# Fitting a minibinder to the loops of a pentapeptide repeat protein

The surface this binder covers is a stretch of loops on a pentapeptide repeat-containing protein from Nostoc sp., where aliphatic and aromatic side chains lie alongside arginines. The binder is a helical miniprotein of 80 residues. Every structure and outcome here is a computed view of the interface, with no lab measurement behind it.

Target sequence: MGWEMTAEELVIRYDYGQRNFAGVEVIPAHGFIDLQGFNLQGINLRGSNLKSARLTGADLTDADLTGAILTSADLERAIIINASLHSANLRWANVSKANLTRTCLHHINAADASFCEARVSYLERAILANANFRGAAIDNSGLCRFGNLIWNTTMSDGTIVIGPQYGDGEGR

Starting binder: SKENQEKINAVLTDFMKLMRKKAEENKKLSEEEVKAEVIKLVKKNGAKMSEEEIDILAEDLYTFHGVIYEDVQEELKKKQ

Computed backbone of the complex, before any changes:
């Protein structure tokens, strides 16, 4: 809980075989948290604080990011296959063009996040206020059902569902 | 049912209005306070929800209340 490290320290430990970083706070070095393009497959970042991290193009296949703080993180084109983001805070995150195939996205806070052109399999109980799913591989039914909260949400086809609505778009 | 879903959506509308009012008063609610308000709004709107369903909704709306609070605080800064 009370441990922190820079992105460079994290990568060094990961390269030496460490996989458990649960609860870590990743702190800036030289003004930013740079994890761009790194191989972080199978990393355990459960409950970690990765606020504003640059994770563009990182490989997070099989990662556990359950409960992670990813507010304002840049996950553009990240590979996030077969991972868990259950209960993660992705508010203001850039998840555009990310591959989230088979990744659990239940109970995420995705308010103001971009999932433009992302490959998303399934999400439920997500906060989607002002989220942008333009071009994402999920249809309106997948966004408007399953307990997701809709408020000014941009759907995959570019239409905006004003809301508020919760869990069922079929009655409108 | 469709009728019950409309009542649940009305709970959401009422919740947003209340949370904006609280945020304008600079009041951020605890998780327990949010749940209490959700219970009141479910009763007010006549929505049929089990205790488990209310717990789930309240948990999700607690997160949403934080989003509303932050938005209102930003709006107030721009007016100041």
């Amino acid at each position: 809980m009370g441990w922190e490290m820079t992105a460079e320290e994290l990568v060094i430990r990961y390269d030496y075989g460490q996989r458990n970083f649960a609860g870590v706070e990743v702190i800036p070095a030289h003004g930013f948290i740079d994890l761009q393009g790194f191989n972080l497959q199978g990393i355990n970042l459960r409950g970690s604080n990765l606020k504003s991290a640059r994770l563009t193009g990182a490989d997070l296949t099989d990662a556990d990011l359950t409960g992670a703080i990813l507010t304002s993180a840049d996950l553009e084109r990240a590979i996030i296959i077969n991972a868990s983001l259950h209960s993660a805070n992705l508010r203001w995150a850039n998840v555009s063009k990310a591959n989230l195939t088979r990744t659990c996205l239940h109970h995420i806070n995705a308010a103001d996040a971009s999932f433009c052109e992302a490959r998303v399999s399934y999400l439920e109980r997500a906060i989607l206020a002002n989220a942008n799913f333009r071009g994402a591989a999920i249809d309106n039914s997948g966004l408007c059902r399953f307990g997701n909260l809709i408020w000014n949400t941009t759907m995959s086809d570019g239409t905006i569902v004003i809301g508020p609505q919760y869990g069922d778009g079929e009655g409108r | 049912s469709k009728e019950n879903q409309e009542k649940i959506n009305a709970v959401l509308t009422d919740f947003m209005k209340l949370m904006r009012k609280k945020a304008e008063e600079n009041k951020k609610l605890s998780e327990e306070e949010v749940k209490a308000e959700v219970i009141k709004l479910v009763k007010k709107n006549g929505a049929k929800m089990s205790e488990e369903e209310i717990d789930i909704l309240a948990e999700d709306l607690y997160t949403f209340h934080g989003v509303i609070y932050e938005d209102v605080q930003e709006e107030l800064k721009k007016k100041q």

Binder helix 1 lays L12 and M16 against the region around target W151 and P164, while Q5 and N9 hydrogen bond to the backbone of target Y166. Helix 3 runs from target R125 across I127 to R91. Below, residues numbered up to 80 are the binder's, and higher numbers are the target's. Each mutant is built on, and compared with, the best design so far: the incumbent.

## Helix 3 and the target's arginines

I56D with D60I versus the starting design: in predicted binding, advantage to the mutant, which becomes the incumbent. D60 gives up a salt bridge to target R125 and a hydrogen bond to Y166, but D56 takes over the bridge from one helical turn away. I60 nestles against R125, I127, L149 and Y166. The pair probably works by keeping the charge pairing while putting a nonpolar side chain among largely nonpolar neighbours.

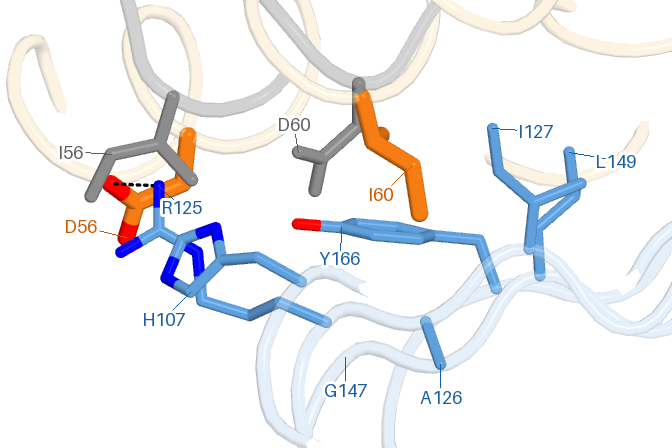
D60I and I56D near target R125, I127 and Y166, with old side chains in gray, new ones in orange and target residues in blue. Each close-up shows one of several predicted models, with close polar atoms joined by dashes; the text counts only contacts that most of the models share.

All told, the L57F and V67E mutant is predicted to bind far more weakly. F57 touches target Y166 as leucine does. E67 gains a salt bridge to R91 and a hydrogen bond to N109, but loses valine's contact with A111 and its backbone hydrogen bond to R91. Binder E70 also loses its bridge to R91, so the new acid may merely compete for an arginine that already has partners.

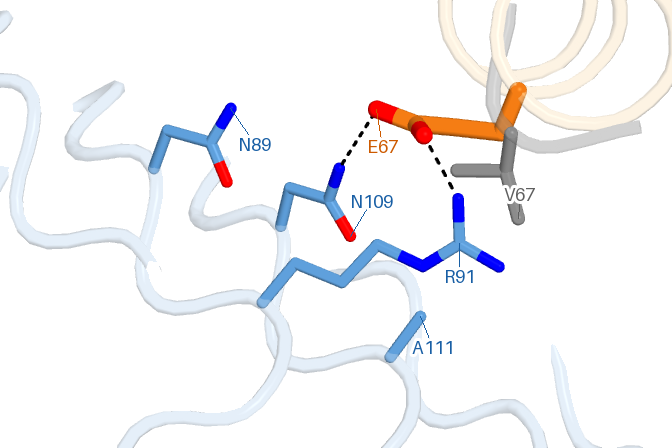
V67E beside target R91, N109 and A111.

## Nonpolar contacts on both helices

The model suggests that L12E with T63V leaves affinity far lower than before. The mutant cannot be placed reliably, so only the old contacts offer clues. In the incumbent, L12 sits among target L149, P164, Q165 and Y166, and T63 meets N109 and I127. Burying a charge at position 12 is a plausible cost, though losing the threonine hydroxyl could also matter.

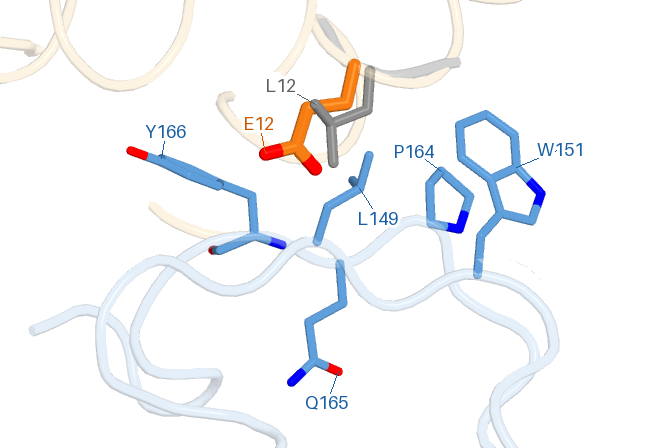
L12E, laid onto the earlier design's pose, near target L149, P164 and Y166.

L12P with M16F versus the incumbent: the predicted advantage stays with the incumbent. P12 still reaches target L149 and P164 but lets go of Q165 and Y166, while F16 keeps methionine's contact with W151. Proline has less reach than leucine and tends to disturb helices, either of which could contribute.

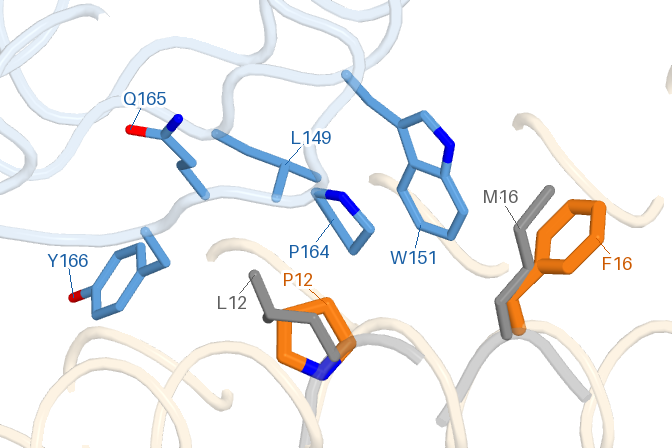
L12P and M16F facing target L149, W151 and P164.

Taken together, L57Y and V67A give a mutant expected to bind much more weakly. No dependable bound arrangement emerges. The incumbent's L57 rests against target Y166, and its V67 against R91 and A111, a spot that alanine may be too small to fill.

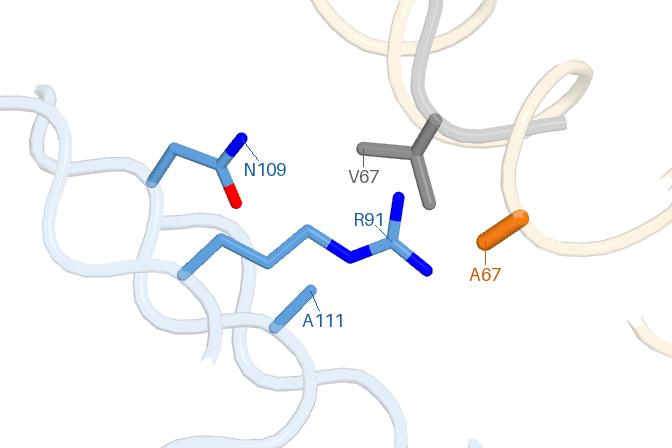
V67A with target R91, N109 and A111.

The model suggests that K17P with L57Y leaves affinity higher than before, and both mutations carry forward. Y57 retains the contact with target Y166, and position 17 in helix 1 has no lasting target contact as lysine or proline. Elsewhere, binder M16 picks up P164, L12 loses Y166, and D71 comes near the similarly charged D112. These contacts do not explain the gain. Still, tyrosine at 57 is evidently acceptable here, which casts suspicion on V67A in the previous mutant.

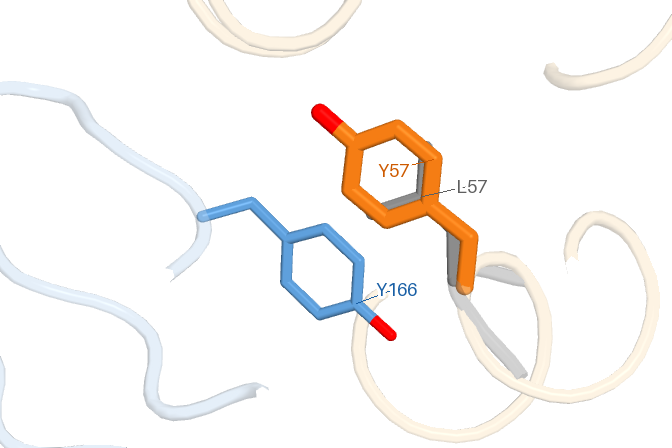
L57Y next to target Y166.

M16I with E74M versus the incumbent: in computed binding, advantage to the mutant, which takes over. I16 holds methionine's contacts with target W151 and P164. Whereas E74 has no regular partner, M74 lies against target W92, and binder F64 also regains contact with W151. A flexible, nonpolar methionine suits a tryptophan ring and may usefully extend the helix 3 interface, but neither mutation is tested alone.

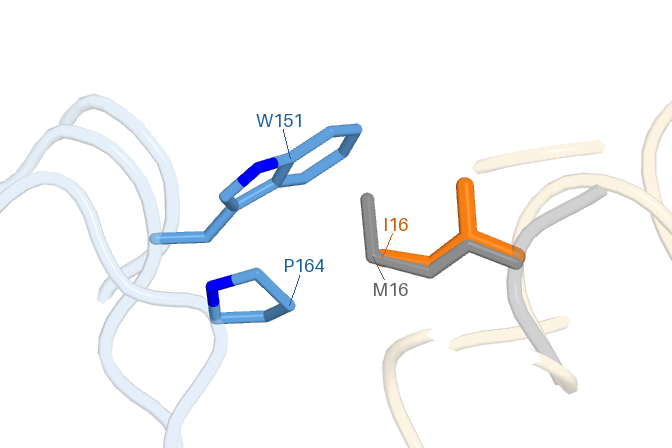
M16I beside target W151 and P164.

All told, the Y57M and I60E mutant binds more weakly in the prediction. M57 stays on target Y166, and E60 keeps isoleucine's neighbours R125, I127 and Y166 while adding a hydrogen bond to the L149 backbone. Binder I8 and L12 gain contact with Y166, but F64 loses A129. Stripping water from a carboxylate at 60 may cost more than the new bond repays, consistent with the earlier gain when aspartate leaves this position.

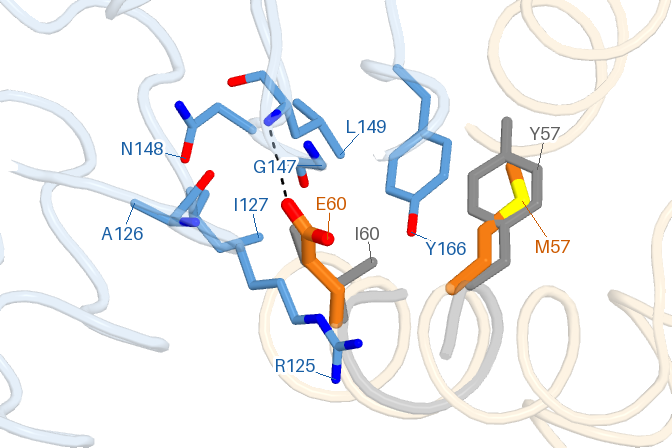
I60E and Y57M among target R125, I127, L149 and Y166.

## The Y166 backbone and the middle of the interface

The model suggests that Q5N with F64W leaves affinity much lower. Q5 hydrogen bonds to the target Y166 backbone and leans on D168, whereas the shorter N5 only grazes D168. W64 keeps phenylalanine's contacts with I127, A129 and L149 but loses W151. Too little reach at 5, too much bulk at 64, or both could be responsible.

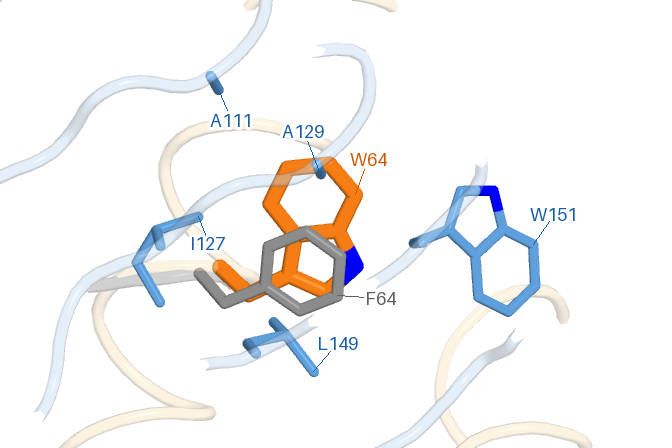
F64W among target I127, A129, L149 and W151.

N9L with E59W versus the incumbent: a large predicted advantage to the incumbent. The mutant's position on the target is uncertain. Leucine has no side-chain amide to reproduce N9's hydrogen bond to the target Y166 backbone, while tryptophan adds bulk where E59 only brushes H107. The missing amide is a reasonable suspect, though not an isolated one.

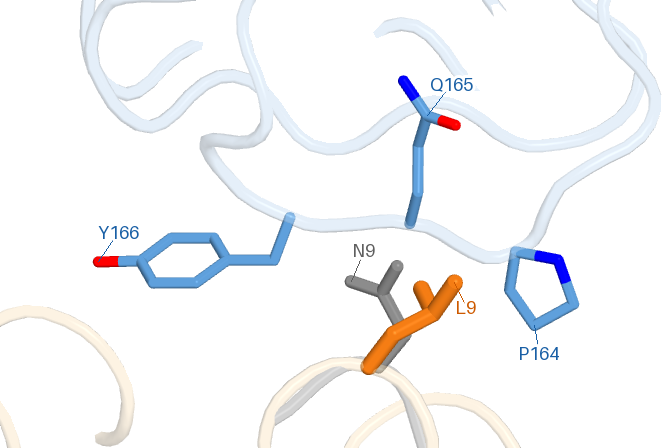
N9L, superimposed on the earlier design's pose, near target P164, Q165 and Y166.

On the whole, the L12E and E70Q mutant is expected to bind far more weakly. Again there is no trustworthy complex to inspect. Glutamine removes the charge that E70 pairs with target R91, and glutamate replaces the leucine lying against L149, P164 and Q165. L12E fares similarly with different companion mutations, which strengthens the case against an acid at 12.

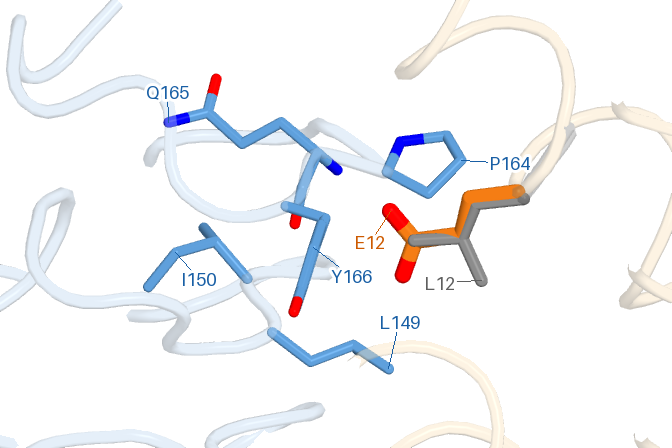
L12E, placed on the earlier design's pose, beside target L149, P164 and Q165.

The model puts affinity lower than before for T63I with D71A. I63 meets target N109 and I127 just as threonine does, though without a hydroxyl beside the asparagine. A71 escapes the like charge of target D112 but also forfeits the salt bridge to R91. That bridge may be worth more than the repulsion costs.

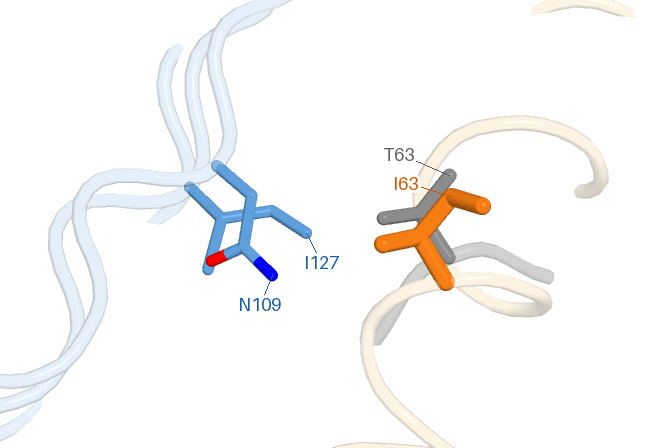
T63I against target N109 and I127.

## Around target R125 and L149

I8V with D56E versus the incumbent: a tie in predicted binding, so the incumbent stays. Either residue at position 8 only skims target Y166. E56 preserves aspartate's contact and salt bridge with R125, while binder F64 slips off A129. The long, flexible arginine seems able to accommodate either acid.

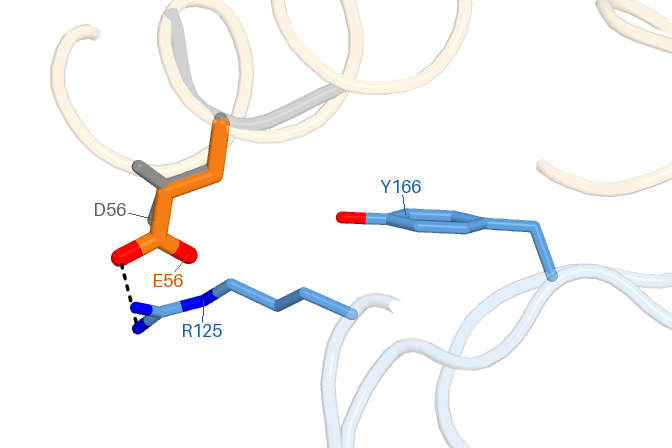
D56E with target R125 and Y166.

All told, the N9R and L12F mutant is modelled as binding much more weakly. R9 loses asparagine's contact with target Q165 and its hydrogen bond to the Y166 backbone, and scarcely reaches P164. Binder Q5 loses its own bond to that backbone too. F12 keeps leucine's partners and I60 gains L149, so the lost hydrogen bonds are the likelier cost, although either larger side chain could cause their loss.

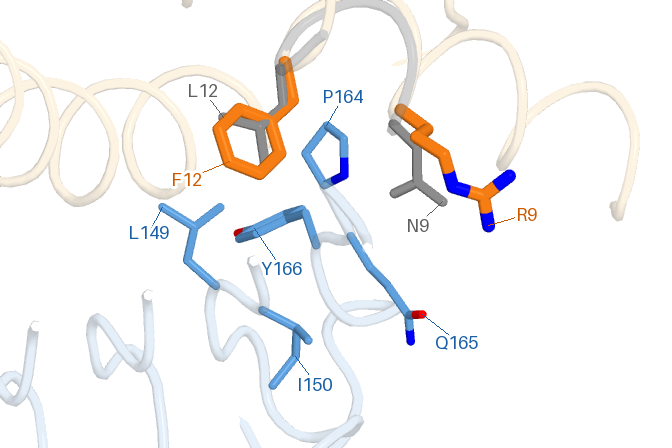
L12F and N9R facing target L149, P164, Q165 and Y166.

The model suggests that I60F with F64L leaves affinity far lower. F60 adds target L149 to isoleucine's contacts, but L64 retains only L149, abandoning I127, A129 and W151. Binder N9 and D56 also lose their close fit against Q165 and R125, respectively. A ring at 60 apparently cannot stand in for the ring at 64.

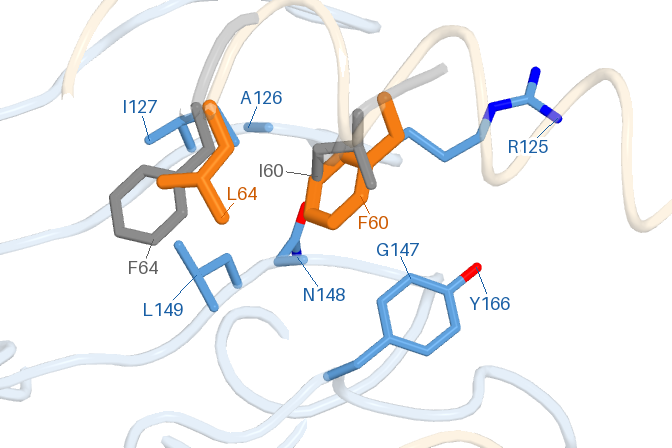
I60F and F64L near target R125, I127, L149 and Y166.

D56Y with M74Q versus the incumbent: predicted binding favors the incumbent by a wide margin. Y56 still lies along target R125 but cannot form the salt bridge, and the polar Q74 makes only glancing contact with W92. Both ends of the helix 3 interface lose something, and their shares cannot be separated.

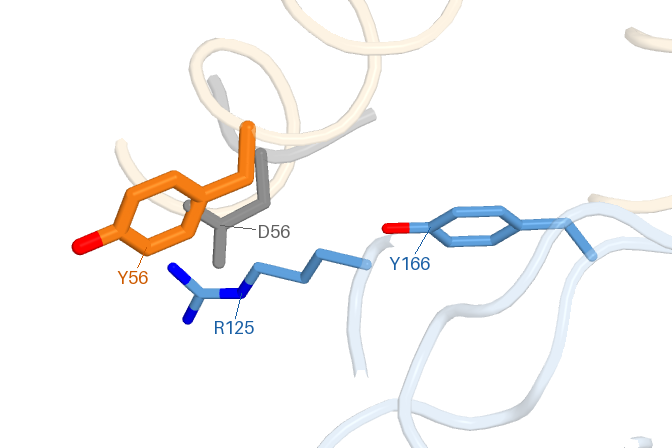
D56Y beside target R125 and Y166.

## The whole interface

The best design overall carries M16I, K17P, I56D, L57Y, D60I and E74M. It is predicted to bind far better than the start, with a confidently modelled interface.

Final binder: SKENQEKINAVLTDFIPLMRKKAEENKKLSEEEVKAEVIKLVKKNGAKMSEEEIDDYAEILYTFHGVIYEDVQMELKKKQ

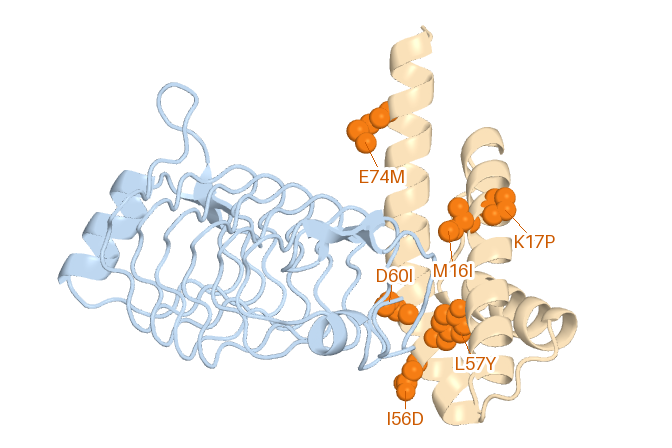
The final complex, with the target in pale blue, the binder in pale orange and side chains that differ from the start as orange spheres.

The predictions favor a nonpolar centre with polar anchors around it, though paired mutations make each positional preference an inference. On binder helix 1, that means the amides Q5 and N9 reaching the target Y166 backbone, leucine at 12 against L149 and P164, and isoleucine at 16 against W151.

On helix 3, they favor isoleucine at 60 and phenylalanine at 64 over the patch around target I127, with threonine at 63 beside N109. Tyrosine at 57 covers Y166, valine at 67 covers R91 and A111, and methionine at 74 reaches W92. Acids fit opposite the target's arginines: aspartate or glutamate at 56 for R125, and E70 and D71 for R91.

The same predictions argue against acids at binder positions 12, 60 and 67, against resizing F64, and against giving up the backbone hydrogen bonds or arginine salt bridges. A new polar bond in the nonpolar centre appears to be a poor trade for a hydrophobic side chain that already fits.